Biochemist: The target is a nucleoside phosphorylase domain-containing protein from Actinomycetota, or possibly one domain of it: MKRIAVVMAMSAEASPVLTALSAEAATGVAPLVVRWFTSTRHRSEILIALNGRDRRFGVDSIGTEPAALNTYVAIDRFRPDVVISAGTAGGWERAGGAIGDVYVSDGCVVHHDRRIALEGFREYGIGAYPVLPARQMAATLGLRTGIVTTSNSLDENDDDRLLISASGAAVKDMEAAAVAYVCEQLSVPFLALKAITDLVDHPTATADQFNANLSMASKRLSEKLLEVLDWLIPRERGDMS

The starting design is a 66-residue minibinder: MLTKEQRKEIRDLFRKYVKEGKTPAEAHKAVYEDVKDWASPAEVTAVVLTAALQNKARKNGKKYYD

Predicted starting complex, target first:
């Protein structure tokens, strides 16, 4: 493909990617706070679309709402051939995850905390959104594979733990299901690429692990993202398996 | 899009595997292997996860204030 969009939440996650691509700031998308950067790589156009900083609270805009807005406008204005949800994530030692491992989505992306106990709405809430087949790419590039699950909360209740376990999810993040939802609505191919900063089933607090590992995991994410971009650029959406 | 009958088949398989002693994760995988000729991973996962929630609610005697 010729246009690839990468949706990211936090500046710290994106900084190594922006540097590696020599990406330049693009014109904003008023009135949204999104921060867009562009680069040309091997005759393809790359958009790195950050959700931006929240005007009210002055933090990076994490979570499904800002990700959905950013993704919609990215598809509408940039017209990508594929969208990548890229960022850091939690993983599990019981699922074979290790800090710094990079996963590409496999099977689907689910929204495990979106539980709607009404007739006809249960599956709609969970979503189970389609992903671009990536097993051949993952094998070639040395990426781990698995289901990505999204929640808007860092805390987990018993229902969260049940669904994470039942899904067999490899990583959890705060954006991927929203990006996938918009991509499905707009018929754009989608995959997630996530680097582990913390192990949810480790006794060390999530925040301490995240803070300690963010820089290293973001750098590994950047390295694998460039390899993924180089894999995708010469290919068409029908070539993936 | 799965039919109502296909969804029922997936739910019934999931419940069967759990009753036989599989964990929800094991049951999910086993169901997918049974139906992968006609259901995608996304389609199976959606039905399995909702079935897992329904099964938990039945065991706990769902309360009106929770």
């Amino acid at each position: 493909m010729k246009r690839i969009a990468v949706v990211m939440a936090m500046s710290a996650e994106a900084s190594p990617v922006l540097t590696a691509l020599s990406a330049e700031a693009a014109t904003g998308v008023a009135p949204l706070v999104v921060r867009w950067f562009t680069s040309t790589r091997h005759r393809s156009e790359i958009l790195i679309a950050l959700n931006g900083r929240d005007r009210r609270f002055g933090v990076d805009s994490i979570g499904t709402e800002p990700a959905a807005l950013n993704t919609y406008v990215a598809i509408d204005r940039f017209r990508p051939d594929v969208v990548i949800s890229a960022g850091t994530a939690g993983g599990w030692e019981r699922a074979g995850g290790a800090i710094g491992d990079v996963y590409v989505s496999d099977g689907c992306v689910v929204h495990h905390d979106r539980r709607i106990a009404l007739e006809g709405f249960r599956e709609y809430g969970i979503g189970a959104y389609p992903v671009l087949p990536a097993r051949q790419m993952a094998a070639t590039l040395g990426l781990r594979t698995g289901i990505v699950t999204t929640s808007n909360s860092l805390d987990e209740n018993d229902d969260d733990r049940l669904l994470i376990s039942a899904s067999g999810a490899a990583v959890k993040d705060m954006e991927a299901a929203a990006v996938a939802y918009v991509c499905e609505q707009l018929s754009v191919p989608f995959l997630a690429l996530k680097a582990i900063t913390d192990l949810v089933d480790h006794p060390t607090a999530t925040a301490d692990q995240f803070n300690a590992n963010l820089s290293m995991a973001s750098k590994r994410l950047s390295e694998k993202l460039l390899e993924v971009l180089d894999w995708l650029i010469p290919r068409e959406r029908g070539d993936m398996s | 899009m799965l039919t109502k009958e296909q969804r029922k088949e997936i739910r019934d398989l999931f419940r069967k595997y759990v009753k036989e002693g599989k964990t929800p994760a094991e049951a999910h995988k086993a169901v997918y292997e049974d139906v992968k000729d006609w259901a995608s991973p996304a389609e199976v996962t959606a039905v399995v996860l909702t079935a897992a929630l329904q099964n938990k609610a039945r065991k706990n005697g769902k309360k009106y204030y929770d």

How does it sit?

Structural biologist: Mostly on its third helix. There the binder's Leu49 nestles among the target's Val110, Ile126, Leu163, Ala166 and Ser167, while Leu53 meets Arg115, Asp159 and Leu163, and Lys56 forms a salt bridge with Asp159. From the binder's second helix, Pro24 touches the target's Ala166, and His28 hydrogen-bonds to the backbone of Ala166 and Ser167. On the first helix, Arg7 pairs with the target's Glu123. All structures and binding changes here are computed, not measured.

Biochemist: With that as the working design, what does V47K+K56E do?

Structural biologist: It is predicted to be tolerated, with no real change. Position 47 only grazes the target's Glu123 either way. The binder's Glu56 loses the salt bridge to Asp159 but still leans on Leu162, suggesting that this bridge is dispensable. The working design stays.

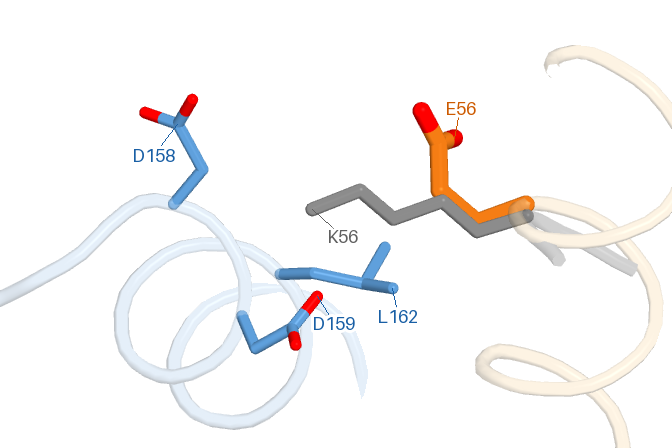
K56E near the target's Asp158, Asp159 and Leu162, with the old side chain gray, the new one orange and target residues blue. Here and below, any dashes link polar atoms that lie close in one sampled model; some don't hold up in repeat predictions, and the text doesn't count them.

Biochemist: What about P24F+A42V?

Structural biologist: Computed binding goes down sharply, and the mutant has no reliable placement on the target. The binder's Pro24 and Ala42 lie against the target's Ala166 and Ala128, respectively. Larger side chains might crowd either spot, but I can't tell which matters.

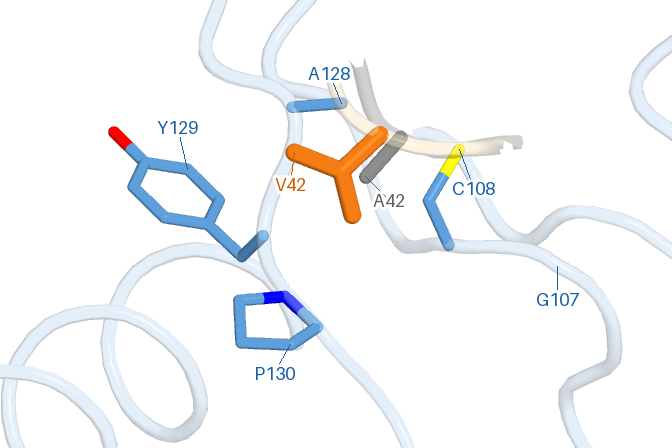
A42V beside the target's Ala128, Tyr129 and Pro130.

Biochemist: And P24L alone?

Structural biologist: That is predicted to boost binding. The binder's Leu24 keeps the contact with Ala166 and also reaches the target's Ser165, though Leu53 slips off Asp159. Leucine's longer nonpolar side chain probably covers more of the target's helix. This becomes the working design.

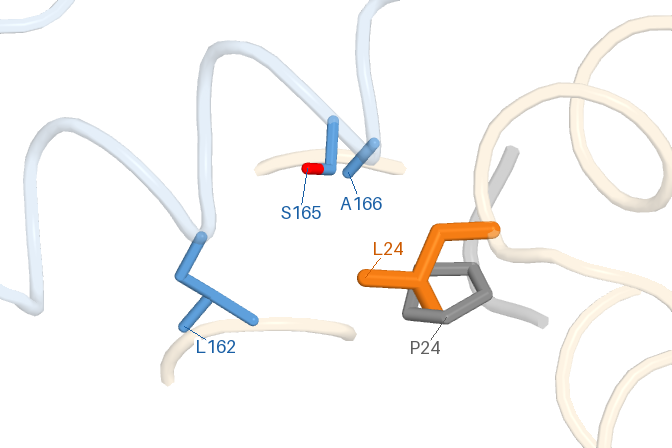
P24L with the target's Leu162, Ser165 and Ala166.

Biochemist: What happens with L24S?

Structural biologist: It comes out behind in the prediction. The binder's Ser24 touches the target's Ala166 but no longer Ser165. Serine is small and polar, so the result fits the idea that leucine's nonpolar bulk helps. Leu24 stays.

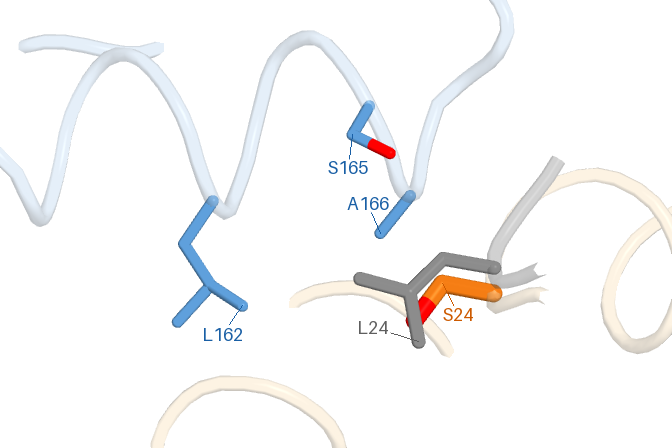
L24S facing the target's Leu162, Ser165 and Ala166.

Biochemist: How does L24I+L49A fare?

Structural biologist: It is predicted to be severely damaging, and no trustworthy bound structure emerges. Alanine at 49 would presumably leave a hollow where leucine meets the target's Val110, Ile126 and Leu163. That is my main suspect, though branched isoleucine at 24 could also fit poorly against Ala166.

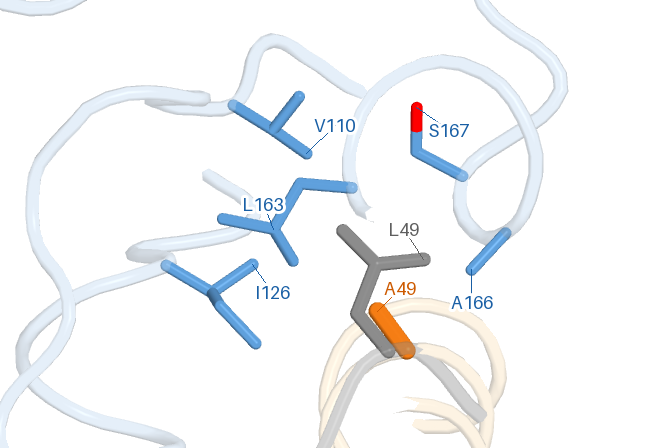
L49A among the target's Val110, Ile126, Leu163, Ala166 and Ser167.

Biochemist: Next is Q54E.

Structural biologist: Computed binding holds about level. The binder's Gln54 only brushes the target's Arg122, and glutamate does the same. Opposite charges could attract, but no salt bridge appears, so Gln54 remains.

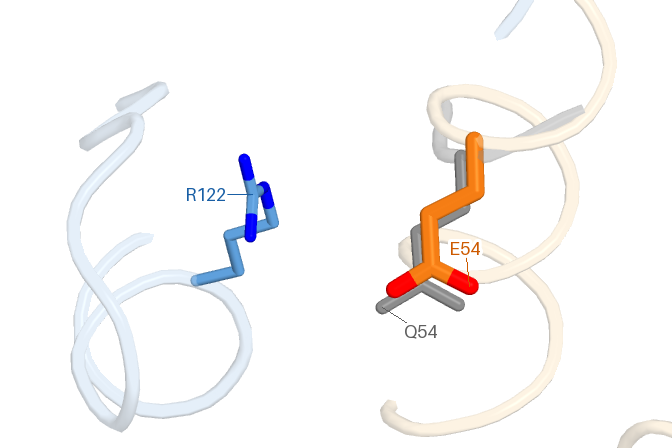
Q54E next to the target's Arg122.

Biochemist: And T50S+A52V?

Structural biologist: The pair is predicted to be tolerated, without a gain. The binder's Ser50 has a looser hold than threonine on the target's Arg122 and Glu123. Val52 extends alanine's contact with Leu162 to Leu163 and Ala166, and Leu53 picks up Arg122. Losses and gains may cancel, and neither substitution is kept.

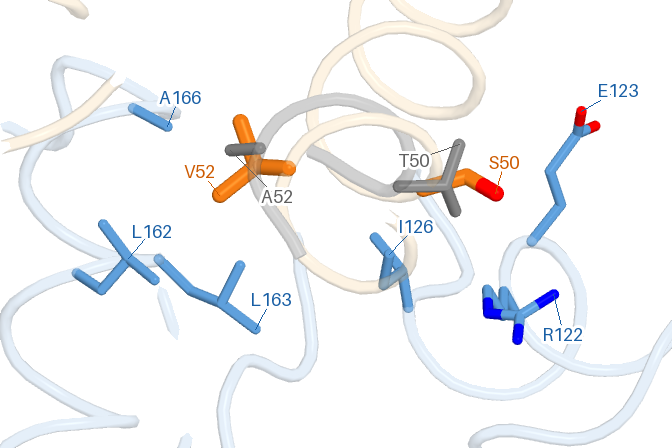
T50S and A52V with the target's Arg122, Glu123, Leu162, Leu163 and Ala166.

Biochemist: What does R7M+L53F give?

Structural biologist: A steep fall in computed binding. The binder's Met7 cannot form arginine's salt bridge to the target's Glu123. Phe53 keeps Arg115 but trades Leu163 for Ala117, while the binder's Ala46 and Ala52 lose Glu123 and Leu162. The ring may unsettle the helix's seating, although the missing charge could contribute too.

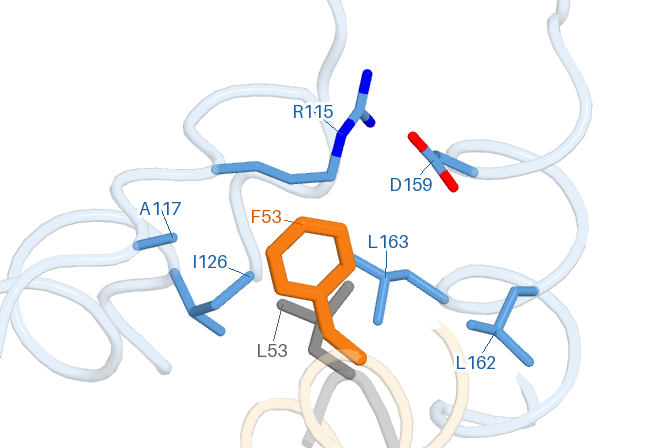
L53F amid the target's Arg115, Ala117, Asp159 and Leu163.

Biochemist: How about T23E+Y65G, in the binder's loops?

Structural biologist: This mutant comes out ahead in the prediction and becomes the working design. Position 23 makes no lasting target contact before or after. Tyr65 skims the target's Arg161, whereas Gly65 skims Ala117, and the binder's Leu53 regains Asp159. These small shifts don't really explain the gain or assign it to either substitution.

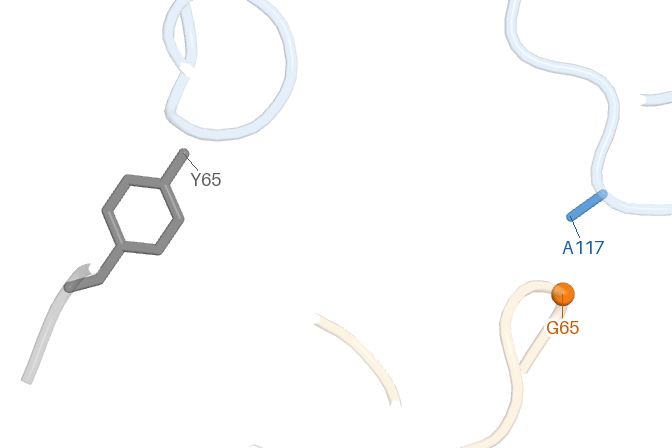
Y65G near the target's Ala117, with the old binder laid onto the new pose.

Biochemist: Then A42S+Q54K?

Structural biologist: The prediction hardly moves. The binder's Ser42 replaces alanine's simple contact with a hydrogen bond to the backbone of the target's Ala128. However, Lys54 presses against Arg122, bringing positive charges together, and Thr50 loses Glu123. These may offset the new bond, and the working design is unchanged.

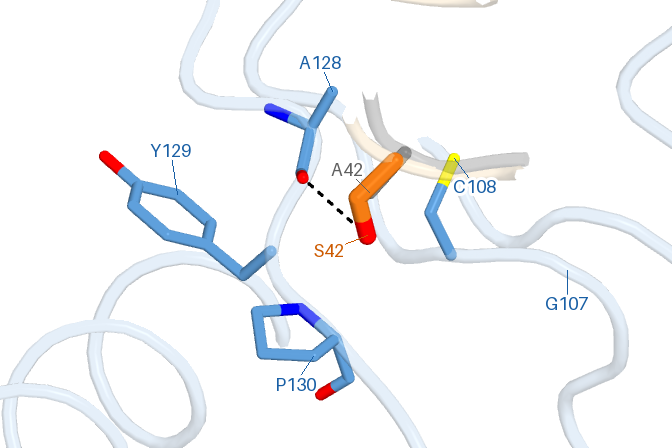
A42S alongside the target's Ala128, Tyr129 and Pro130.

Biochemist: What of A25Q+P41H?

Structural biologist: Predicted to be tolerated, but no better, so it isn't kept. The binder's Gln25 preserves alanine's backbone hydrogen bond to the target's Ser165 and adds contact with Gly168. His41 rests on Gly107 as proline does. Elsewhere, Arg7 loses its bridge to Glu123, which Thr50 now hydrogen-bonds, and the binder's Arg11 and Gln54 approach the target's Arg122.

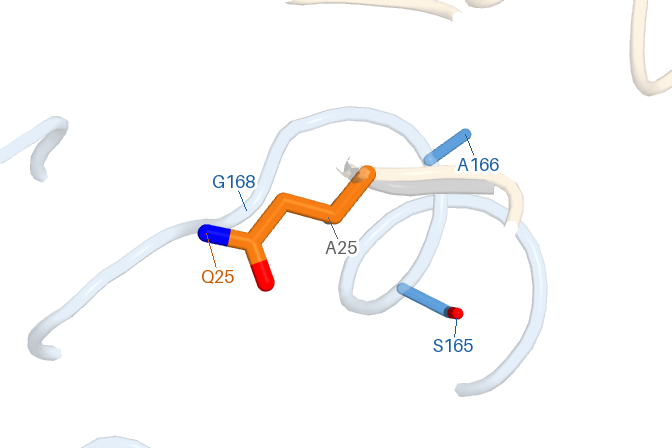
A25Q by the target's Ser165, Ala166 and Gly168.

Biochemist: And R7K?

Structural biologist: Computed binding is essentially the same. Like arginine, lysine lies against the target's Glu123 and forms a salt bridge with it, so either long, positive side chain seems to serve. Arg7 stays.

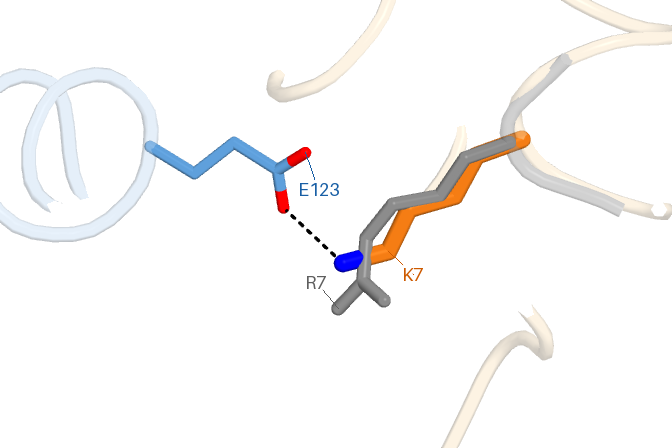
R7K opposite the target's Glu123.

Biochemist: What comes of L53F+Y64Q?

Structural biologist: It is predicted to diminish binding. The binder's Phe53 holds the target's Arg115 but loses Asp159 and Leu163. Gln64 gives up tyrosine's contacts with Ala117 and Arg122, and Thr45 leaves Ala128. Both mutants with Phe53 lose its Leu163 contact, hinting at a poor fit, but neither isolates it.

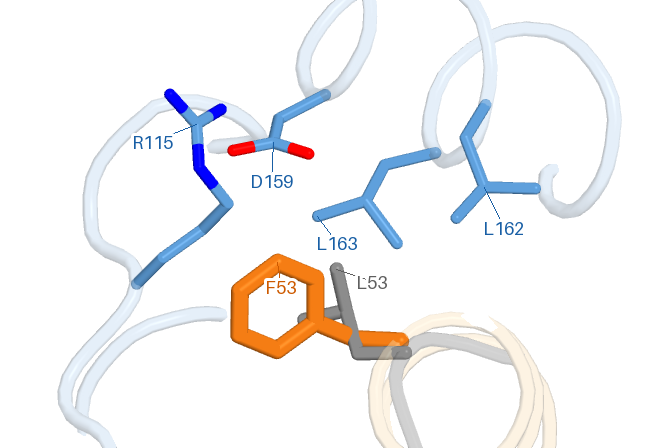
L53F with the target's Arg115, Asp159, Leu162 and Leu163.

Biochemist: How does A46R+N55D do?

Structural biologist: It is predicted to be advantageous, and becomes the working design. The binder's Ala46 merely touches the target's Glu123, whereas Arg46 lies along Ile126 and hydrogen-bonds to the backbone of Glu123, Tyr124, Ile126 and Ala128. Arginine's guanidinium group is well suited to a cluster of backbone carbonyls. The binder's Ala42 also gains Tyr129 and Leu53 gains Leu162, while Leu24 and Ala25 release Ser165, and Leu49 releases Val110. Position 55 stays clear of the target, so Arg46 is the likelier cause, though it never appears without Asp55.

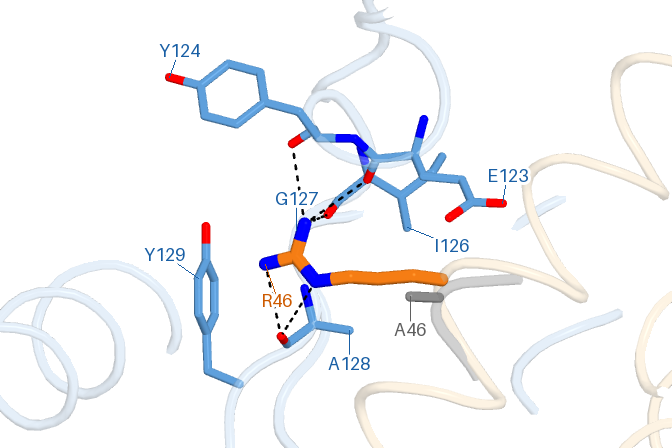
A46R beside the target's Glu123, Tyr124, Ile126 and Ala128.

Biochemist: What about L49D+K56E?

Structural biologist: Computed binding goes down. The binder's Asp49 hydrogen-bonds to the target's Ser167, but loses Ala166 and puts a charge against nonpolar Ile126 and Leu163. Glu56 again forfeits the Asp159 bridge, and Arg46 loses its bond to Glu123. Since K56E is tolerated alongside V47K, I suspect the main cost is stripping water from the aspartate.

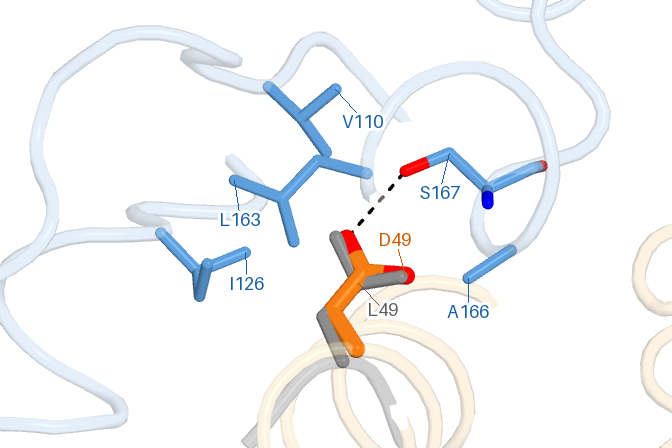
L49D surrounded by the target's Ile126, Leu163, Ala166 and Ser167.

Biochemist: And R7I+L53P?

Structural biologist: That mutant falls far behind in the prediction. The binder's Ile7 loses the bridge to the target's Glu123. Pro53 retains Leu163 but not Arg115, Asp159 or Leu162, and Arg46 loses its bond to Tyr124. Proline lacks a backbone NH and may distort the main binding helix, though the two substitutions can't be separated.

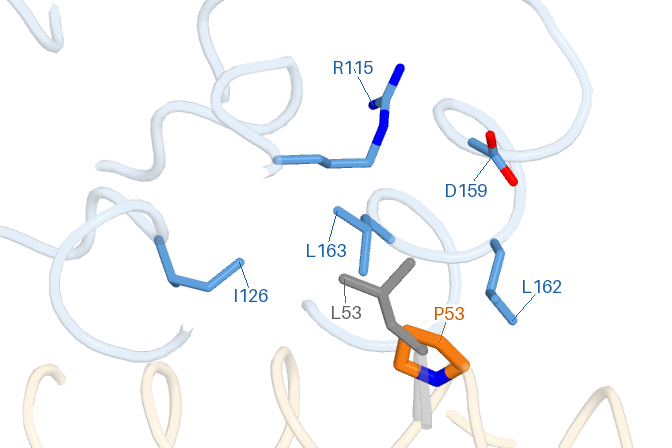
L53P near the target's Arg115, Asp159, Leu162 and Leu163.

Biochemist: What does R46H+L53T do?

Structural biologist: It is predicted to diminish binding greatly. The binder's His46 still bonds to the backbone of the target's Glu123 and Ile126, but misses Tyr124 and Ala128. Thr53 hydrogen-bonds to Arg122 and touches Leu163, yet gives up Arg115, Asp159 and Leu162. The binder's Arg7 and Tyr64 also lose Glu123 and Arg122, respectively. Both replacements may simply be too short.

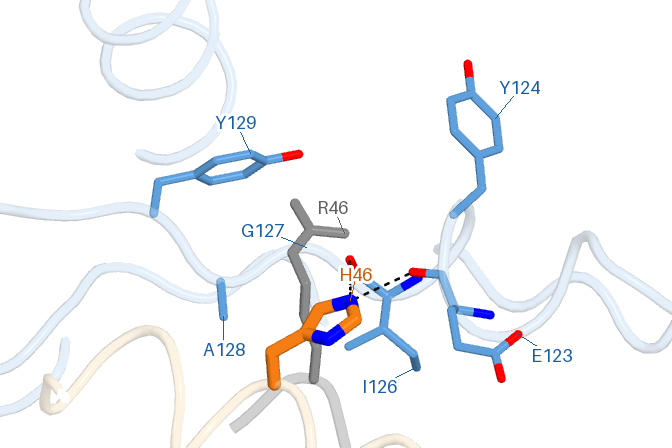
R46H with the target's Glu123, Tyr124, Ile126 and Ala128.

Biochemist: Which design is best overall?

Structural biologist: The one carrying T23E+P24L+A46R+N55D+Y65G, which comes out far ahead of the start in the prediction, with a confidently modelled interface: MLTKEQRKEIRDLFRKYVKEGKELAEAHKAVYEDVKDWASPAEVTRVVLTAALQDKARKNGKKYGD

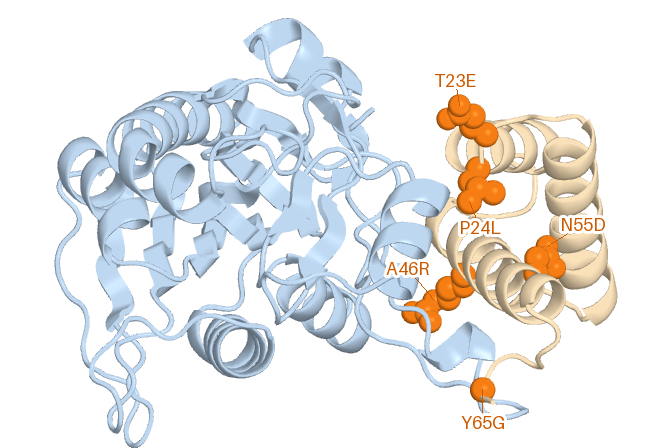
The whole final complex, with the target pale blue, the binder pale orange and side chains that differ from the start as orange spheres.

Biochemist: So what does this target want from a binder?

Structural biologist: The predictions favor a helix carrying arginine at 46, to bond with the target's backbone between Glu123 and Ala128, and leucines at 49 and 53, to cover the patch formed by Ile126, Leu162, Leu163 and Ala166. Beside it, leucine at 24 is preferred over proline or serine, the clearest gain from a single substitution. His28, against Ala166 and Ser167, is never varied, so its importance is untested.

Around that core, they favor arginine or lysine at 7 facing Glu123, a small residue at 42, and tyrosine at 64 against Ala117 and Arg122. Binder positions 47, 54 and 56 appear forgiving about charge. The mutants that lose predicted binding argue against alanine or aspartate at 49, phenylalanine, proline or threonine at 53, histidine at 46, and nonpolar residues at 7. Those warnings all come from paired substitutions, so each remains an inference.